The surface in question lay on lectoxin-Thr1, a C-type lectin from the snake Thrasops jacksonii. It combined a helix bearing several acidic side chains with neighbouring loops that displayed aromatic rings, prolines and lysines. A 119-residue nanobody covered it, using its three CDR loops and part of its framework.

Target sequence: CCCPHDWLTLKGFCYKVFNEHKTWNDAEMFCRKYKPGCHLASIHSGEESTDLAEYVSDYLKSGGNVWIGLNDPQKKRSWQWTDRSQNNFYPWKQGEPNNRANNENCVELWSPLGYKNWNDESCASTRAYLCKCRF

Starting nanobody: ELQLVESGGGLVQAGGSLTVSCAASGDLSRYYSMGWSRQAPGKERELVAEITRRGRLRYADTVKGRFTISRDNAKNTLYLQMNSLKPEDTAMYYCAAVLVGDDYIEAHWGQGTQVTVSG

Computed backbone of the complex, before any changes:
């Protein structure tokens, strides 16, 4: 019925941002450790996005971009959520995705707009990350 | 469609103060939030300050206590008062406004105004 201590409860889900920096894959595996159905976060509406942006902004006072659960493993710009939810919302920052160096296949919340836009980035980069679990 | 024009940048000595302004061509009260970001040469752009339409304020740790964001809805203008300036505050300062809908987020950026802190 309830999210763990220090997790945000939002519309049937629990969220937690972690300021320990990990590669995208390591972050996804970390989120999965909690239980079946936990992943790097998916985001599906402006309301979900802005609620999460406020939460992340309050938690990560020093800034920095944050991994979410969207990637393009086949490099065909066919973005997929790791929790297998439907792709229906893409608030990219202006000029993104740009696939700089042709290896930016993972997606992060972009801190210069207060985490309201997304940026593609190398999956090998290390970032803070946002987990989402169904409760 | 919304145009944002920054002004007020310039050269200032360390320890000094400066106010930058962002004039909007349209009604700012409809936007979810507005803010200032900055980009120093060779660095990534970073959020400096943000104000939501509900009045919530956020500042980067590097400027907290020294900078104040405010807005005047009657003049459609956003301000950043910068006090106790340091050389590391040198950057191009950009204004942004964020519109939020059910299935989109739309950001509008200005062209920037340069702030240079000597010393």
């Amino acid at each position: 019925c309830c999210c763990p201590h220090d997790w945000l409860t939002l519309k049937g889900f629990c969220y937690k941002v972690f300021n320990e920096h990990k590669t995208w894959n390591d972050a996804e595996m970390f989120c999965r450790k909690y239980k079946p159905g936990c992943h790097l976060a998916s985001i599906h509406s402006g309301e979900e996005s802005t609620d999460l942006a406020e939460y992340v902004s309050d938690y990560l006072k020093s800034g920095g971009n944050v991994w979410i659960g969207l990637n393009d493993p086949q490099k065909k710009r066919s973005w997929q959520w790791t929790d297998r939810s439907q792709n229906n919302f893409y608030p990219w920052k202006q000029g993104e995705p740009n696939n700089r160096a042709n290896n930016e296949n993972c997606v992060e919340l972009w801190s210069p707009l207060g985490y309201k836009n997304w940026n593609d980035e190398s999956c090998a980069s290390t970032r803070a990350y946002l987990c989402k679990c169904r409760f | 469609e919304l145009q944002l024009v920054e002004s007020g940048g310039g050269l200032v000595q360390a320890g000094g103060s400066l106010t930058v302004s962002c004039a909007a061509s349209g009604d700012l009260s409809r936007y979810y939030s507005m803010g200032w970001s900055r980009q120093a040469p060779g660095k990534e752009r970073e959020l400096v300050a943000e104000i939501t339409r509900r009045g919530r304020l956020r500042y980067a740790d590097t400027v907290k206590g020294r900078f104040t964001i405010s807005r005047d809805n009657a003049k459609n203008t956003l301000y950043l008062q910068m006090n106790s300036l340091k050389p590391e505050d040198t950057a191009m300062y950009y204004c942004a406004a964020v519109l939020v809908g059910d299935d989109y987020i739309e950001a509008h950026w200005g062209q920037g105004t340069q702030v240079t802190v000597s010393g």

Residues are numbered sequentially along each chain, without an antibody numbering scheme. Every structure, gain, loss and tie here was computed rather than measured. Each candidate was made by mutating the incumbent, the best nanobody up to that point.

## Candidate 1: D102Y

We began in CDR3 with D102Y, where the aspartate made a backbone-to-backbone hydrogen bond with the target's G46. The mutation was predicted to be neutral, and the starting design stayed. Tyrosine kept the bond, as one might expect of a main-chain contact, though the binder's D61 lost touch with target K61.

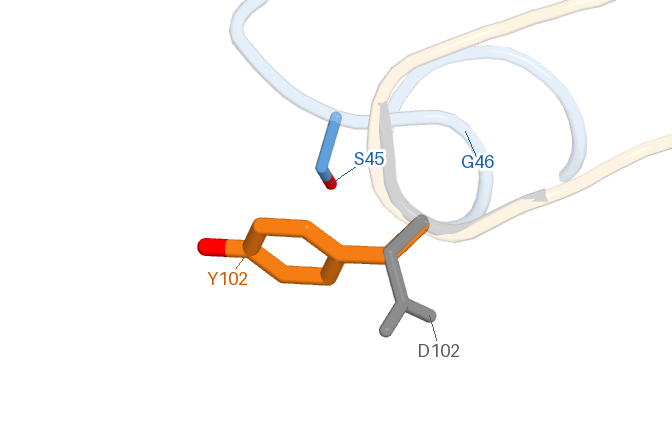
D102Y near target S45 and G46, with the old side chain gray, the new one orange and target residues blue. Throughout, dashed lines are the polar contacts of just the one model drawn; a bond that most other predictions lack is treated as absent in the text.

## Candidate 2: S33E

In CDR1, S33E replaced a serine that only grazed the target's K116. Predicted binding was much weaker, and the nanobody could not be placed reliably. Glutamate beside lysine sounds attractive, but perhaps there was no room for the longer side chain.

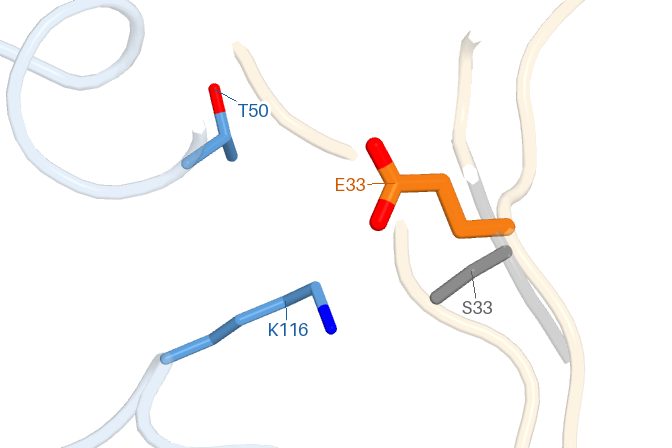
S33E with target T50 and K116.

## Candidate 3: V100I

V100I added a single carbon to a CDR3 valine resting against G46 and T50 on the target helix. The result was a large predicted loss. No trustworthy pose emerged, so we could only infer that valine already filled the available space.

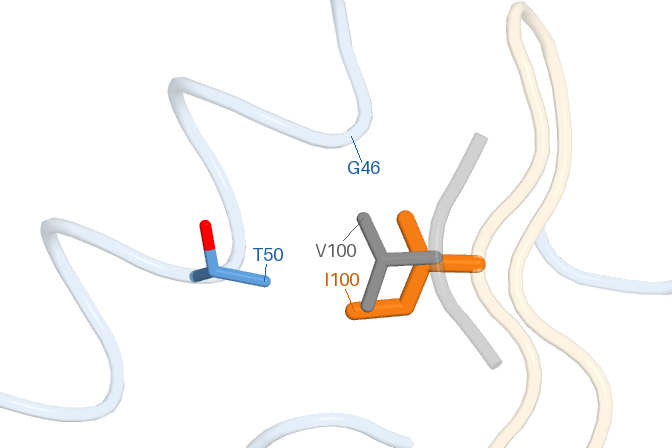
V100I beside target G46 and T50.

## Candidate 4: Y104G

Further along CDR3, Y104G removed a ring that made only glancing contact with target F89. The modelled interaction got far weaker, leaving the binding geometry uncertain. So faint a contact did not explain the loss; the tyrosine may have supported the loop's own shape.

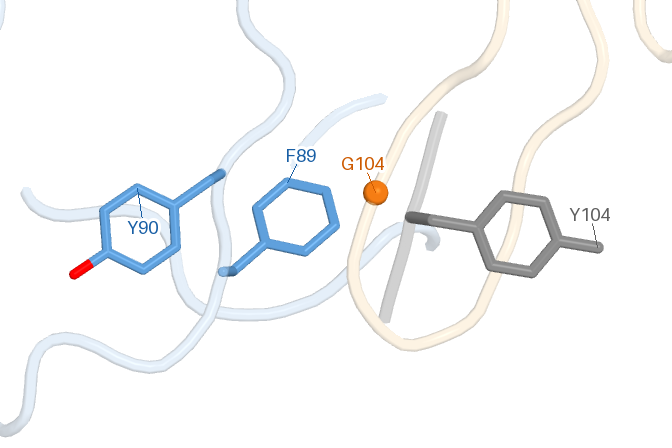
Y104G with target F89 and Y90.

## Candidate 5: I105L

The CDR3 isoleucine changed by I105L sat against the target's F89, P91 and K116. This candidate was a slightly better predicted binder and became the incumbent. Leucine kept the same partners, while the contact between binder D61 and target K61 disappeared. Moving the side chain's branch point possibly eased its fit against this largely nonpolar patch.

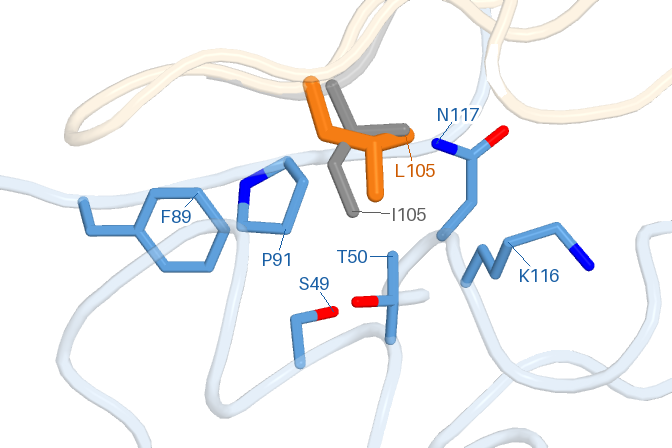
I105L among target residues including F89, P91 and K116.

## Candidate 6: Y104R

With L105 in place, Y104R changed the tyrosine that now brushed target G46 and F89. It was predicted to be deleterious, and no dependable arrangement was found. Arginine's length evidently could not stand in for tyrosine, again suggesting a role in shaping CDR3.

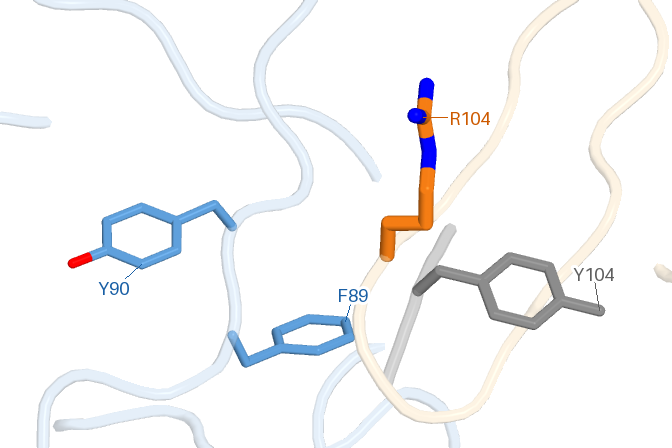
Y104R near target F89 and Y90.

## Candidate 7: Y32N

Back in CDR1, Y32N shortened a tyrosine that lay against target T50 and K116 and hydrogen-bonded to E54. A large predicted loss followed, with no convincing model of the complex. Asparagine can form hydrogen bonds, but it probably lacked the ring's reach and packing surface.

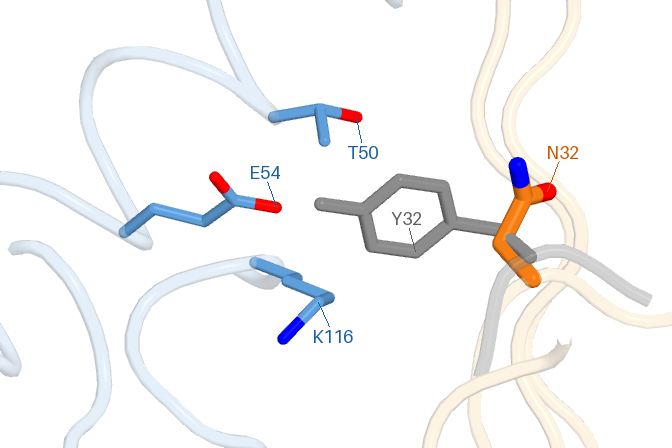
Y32N with target T50, E54 and K116.

## Candidate 8: Y32Q

Y32Q put a longer amide in place of that same tyrosine, beside target T50, E54 and K116. Predicted binding was again far weaker, and the pose was unresolved. Together, the two amides suggested that this site needed the ring as well as a polar tip.

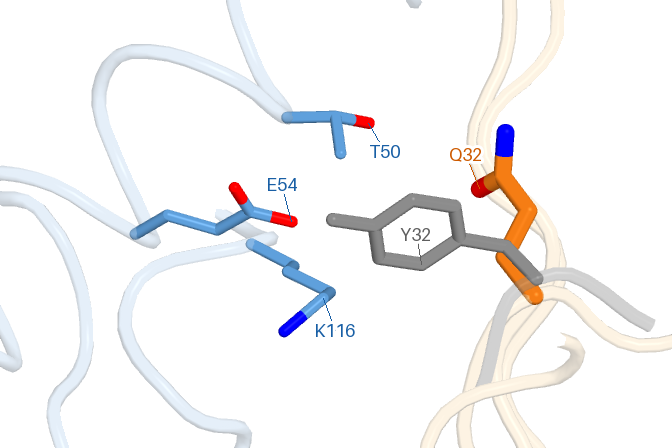
Y32Q with target T50, E54 and K116.

## Candidate 9: D103N

D103N removed the charge from a CDR3 aspartate that scarcely reached target F89. Predicted binding was essentially unchanged, so the incumbent stayed. Asparagine skimmed target N88 and F89, consistent with a tolerant position at the rim. Elsewhere, binder L47, R56 and L105 lost contacts with target P112, D58 and P91, respectively, at no evident net cost.

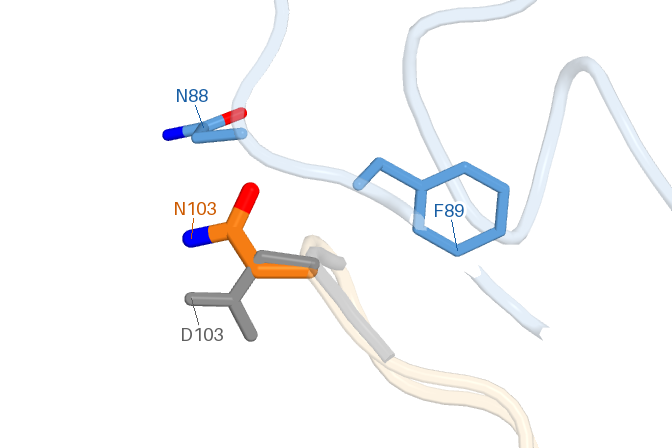
D103N beside target N88 and F89.

## Candidate 10: V100L and Y104W

Two CDR3 mutations came together: V100L, at the valine against target G46 and T50, and Y104W, at the tyrosine lightly touching G46 and F89. This was a much poorer predicted binder, with no reliable placement. Either larger side chain might have disturbed the fit, and their effects could not be separated.

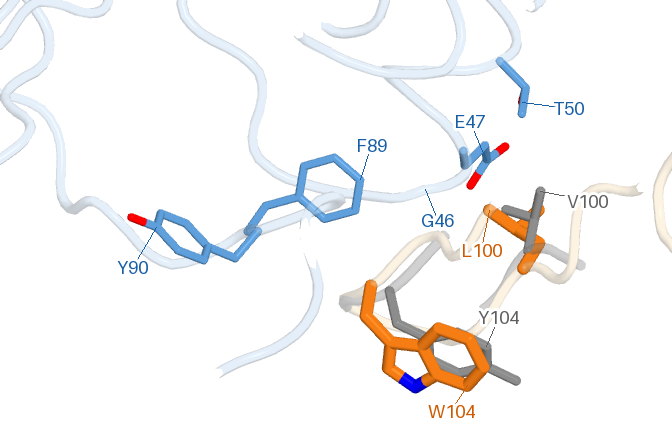
V100L and Y104W with target G46, E47, T50, F89 and Y90.

## Candidate 11: D102H and D103N

Next, D102H and D103N replaced adjacent CDR3 aspartates, the first bonded through its backbone to target G46, the second just reaching F89. The modelled interaction got stronger, and both mutations were carried forward. H102 kept the backbone bond and also packed against and hydrogen-bonded to target E47, while N103 still only grazed F89.

Since D103N alone had been neutral, the histidine probably made the difference, possibly with help from the asparagine. D102Y had also removed a charge to no effect, which pointed toward the new E47 contact as the reason.

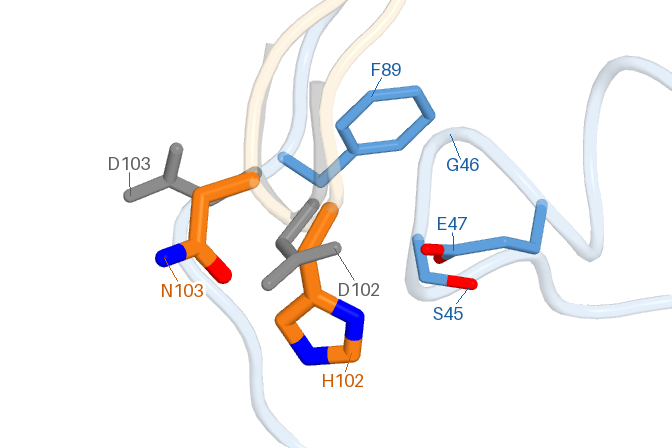
D102H and D103N with target S45, G46, E47 and F89.

## Candidate 12: L105W

L105W enlarged the CDR3 leucine nestled against target F89, P91 and K116. The predicted loss was large, and the contacts could no longer be assigned with confidence. A site that accepted isoleucine and leucine was probably too confined for tryptophan.

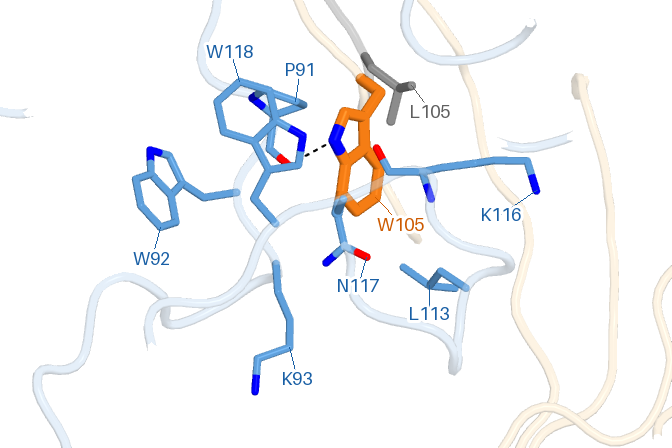
L105W among target residues including P91, W92, K116 and W118.

## Candidate 13: L28I and M34W

L28I and M34W changed two CDR1 residues, neither in steady contact with the target. The pair made a poorer predicted binder and was dropped. Both new residues also stayed off the target, yet contacts shifted elsewhere. Among the changes, binder R58 gained a salt bridge to target E54, while binder L47 and H102 lost their packing on P112 and E47, respectively. The effect was presumably indirect, and this candidate alone could not assign it to either mutation.

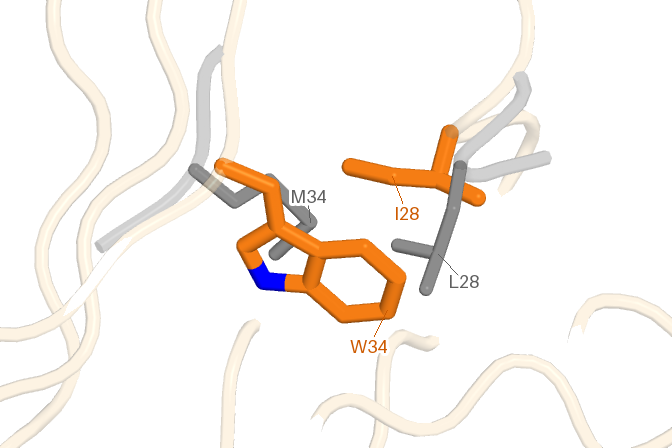
L28I and M34W, with no target residue close enough to draw.

## Candidate 14: N103Y

N103Y put a ring where the CDR3 asparagine brushed target F89. It was predicted to be neutral and was not kept. Tyrosine touched target N88 and F89 only lightly; binder G101 gained a backbone bond to target G46, and binder R58 lost its bond to the backbone of E54. Position 103 again seemed too peripheral to matter much.

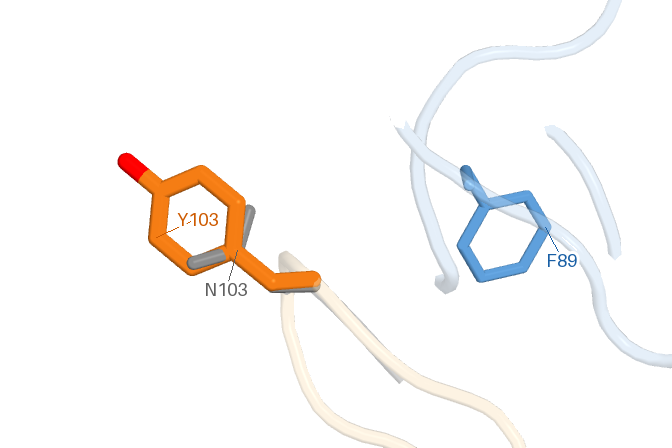
N103Y beside target F89.

## Candidate 15: G101Y

G101Y gave a side chain to a CDR3 glycine in marginal contact with target G46. Predicted binding was weaker. Y101 formed a backbone bond with G46, and binder N103 formed one with target Y90. However, binder R45 and H102 lost packing on target P112 and E47, respectively, and binder R58 lost its bond to the E54 backbone. Accommodating the ring may have shifted the loop at the expense of other contacts.

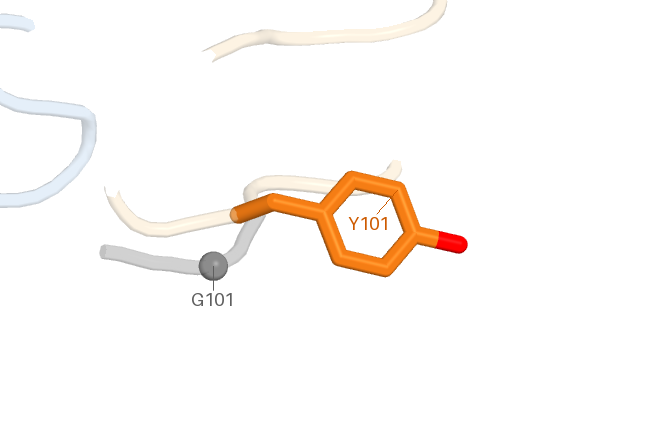
G101Y, with no target residue near enough to be shown.

## Candidate 16: M34W

M34W now came alone, at the CDR1 methionine that had no lasting target contact. It brought a slight predicted gain and became the incumbent. Tryptophan made no steady contact either, but the framework engaged differently. Binder E44 gained a salt bridge to target K93 and packing on W110, and binder L47 gained a backbone bond to target P112. In exchange, binder S37 and R45 lost their P112 contacts, and Y32 came off target K116.

The tryptophan probably acted through the nanobody's internal packing. This result also implicated L28I, alone or combined with M34W, in the earlier pair's loss.

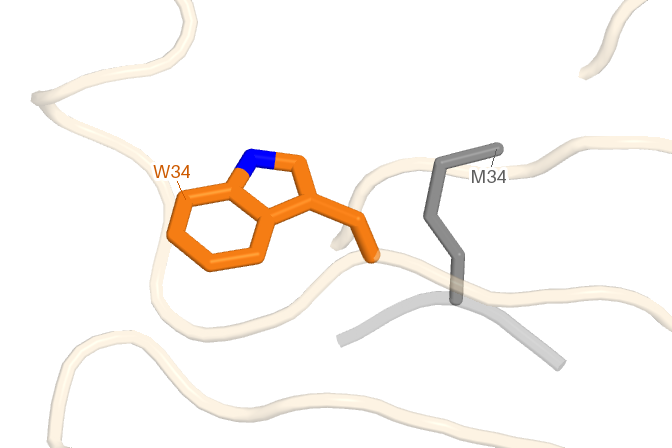
M34W, with no target residue within drawing range.

## What the predictions favored

That candidate was the best overall, carrying M34W, D102H, D103N and I105L. It was a far better predicted binder than the starting design, although confidence in its modelled interface was only moderate.

Final nanobody: ELQLVESGGGLVQAGGSLTVSCAASGDLSRYYSWGWSRQAPGKERELVAEITRRGRLRYADTVKGRFTISRDNAKNTLYLQMNSLKPEDTAMYYCAAVLVGHNYLEAHWGQGTQVTVSG

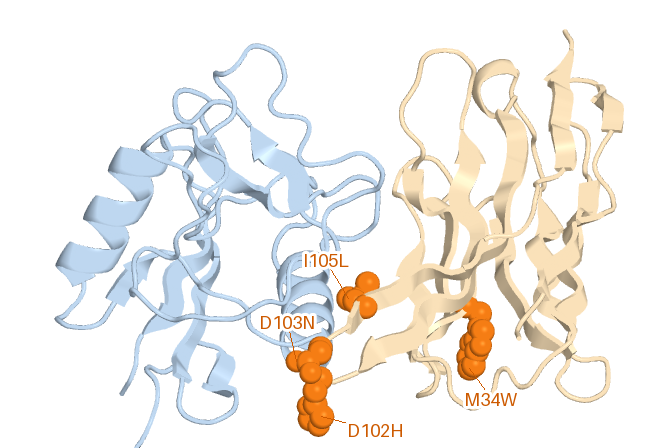
The final complex, with the target pale blue, the binder pale orange and side chains that differ from the start as orange spheres.

So what did this target want? Along its helix, the predictions favored binder Y32 for packing on T50 and bonding to E54, a compact V100 against G46 and T50, and histidine at 102 as a hydrogen-bond partner for E47. Against target F89 and K116, they favored a medium aliphatic side chain at binder position 105, with leucine slightly ahead of isoleucine. Tryptophan at 34 appeared to help a little from behind the interface. Binder E44, E50 and R56 supplied salt bridges to target K93, K116 and D58, respectively, though none was tested by mutation.

Binder position 103 tolerated varied side chains. Elsewhere, the predictions favored keeping S33, G101 and Y104 despite their faint contacts, and avoiding amides at 32 and extra bulk at 100 or 105.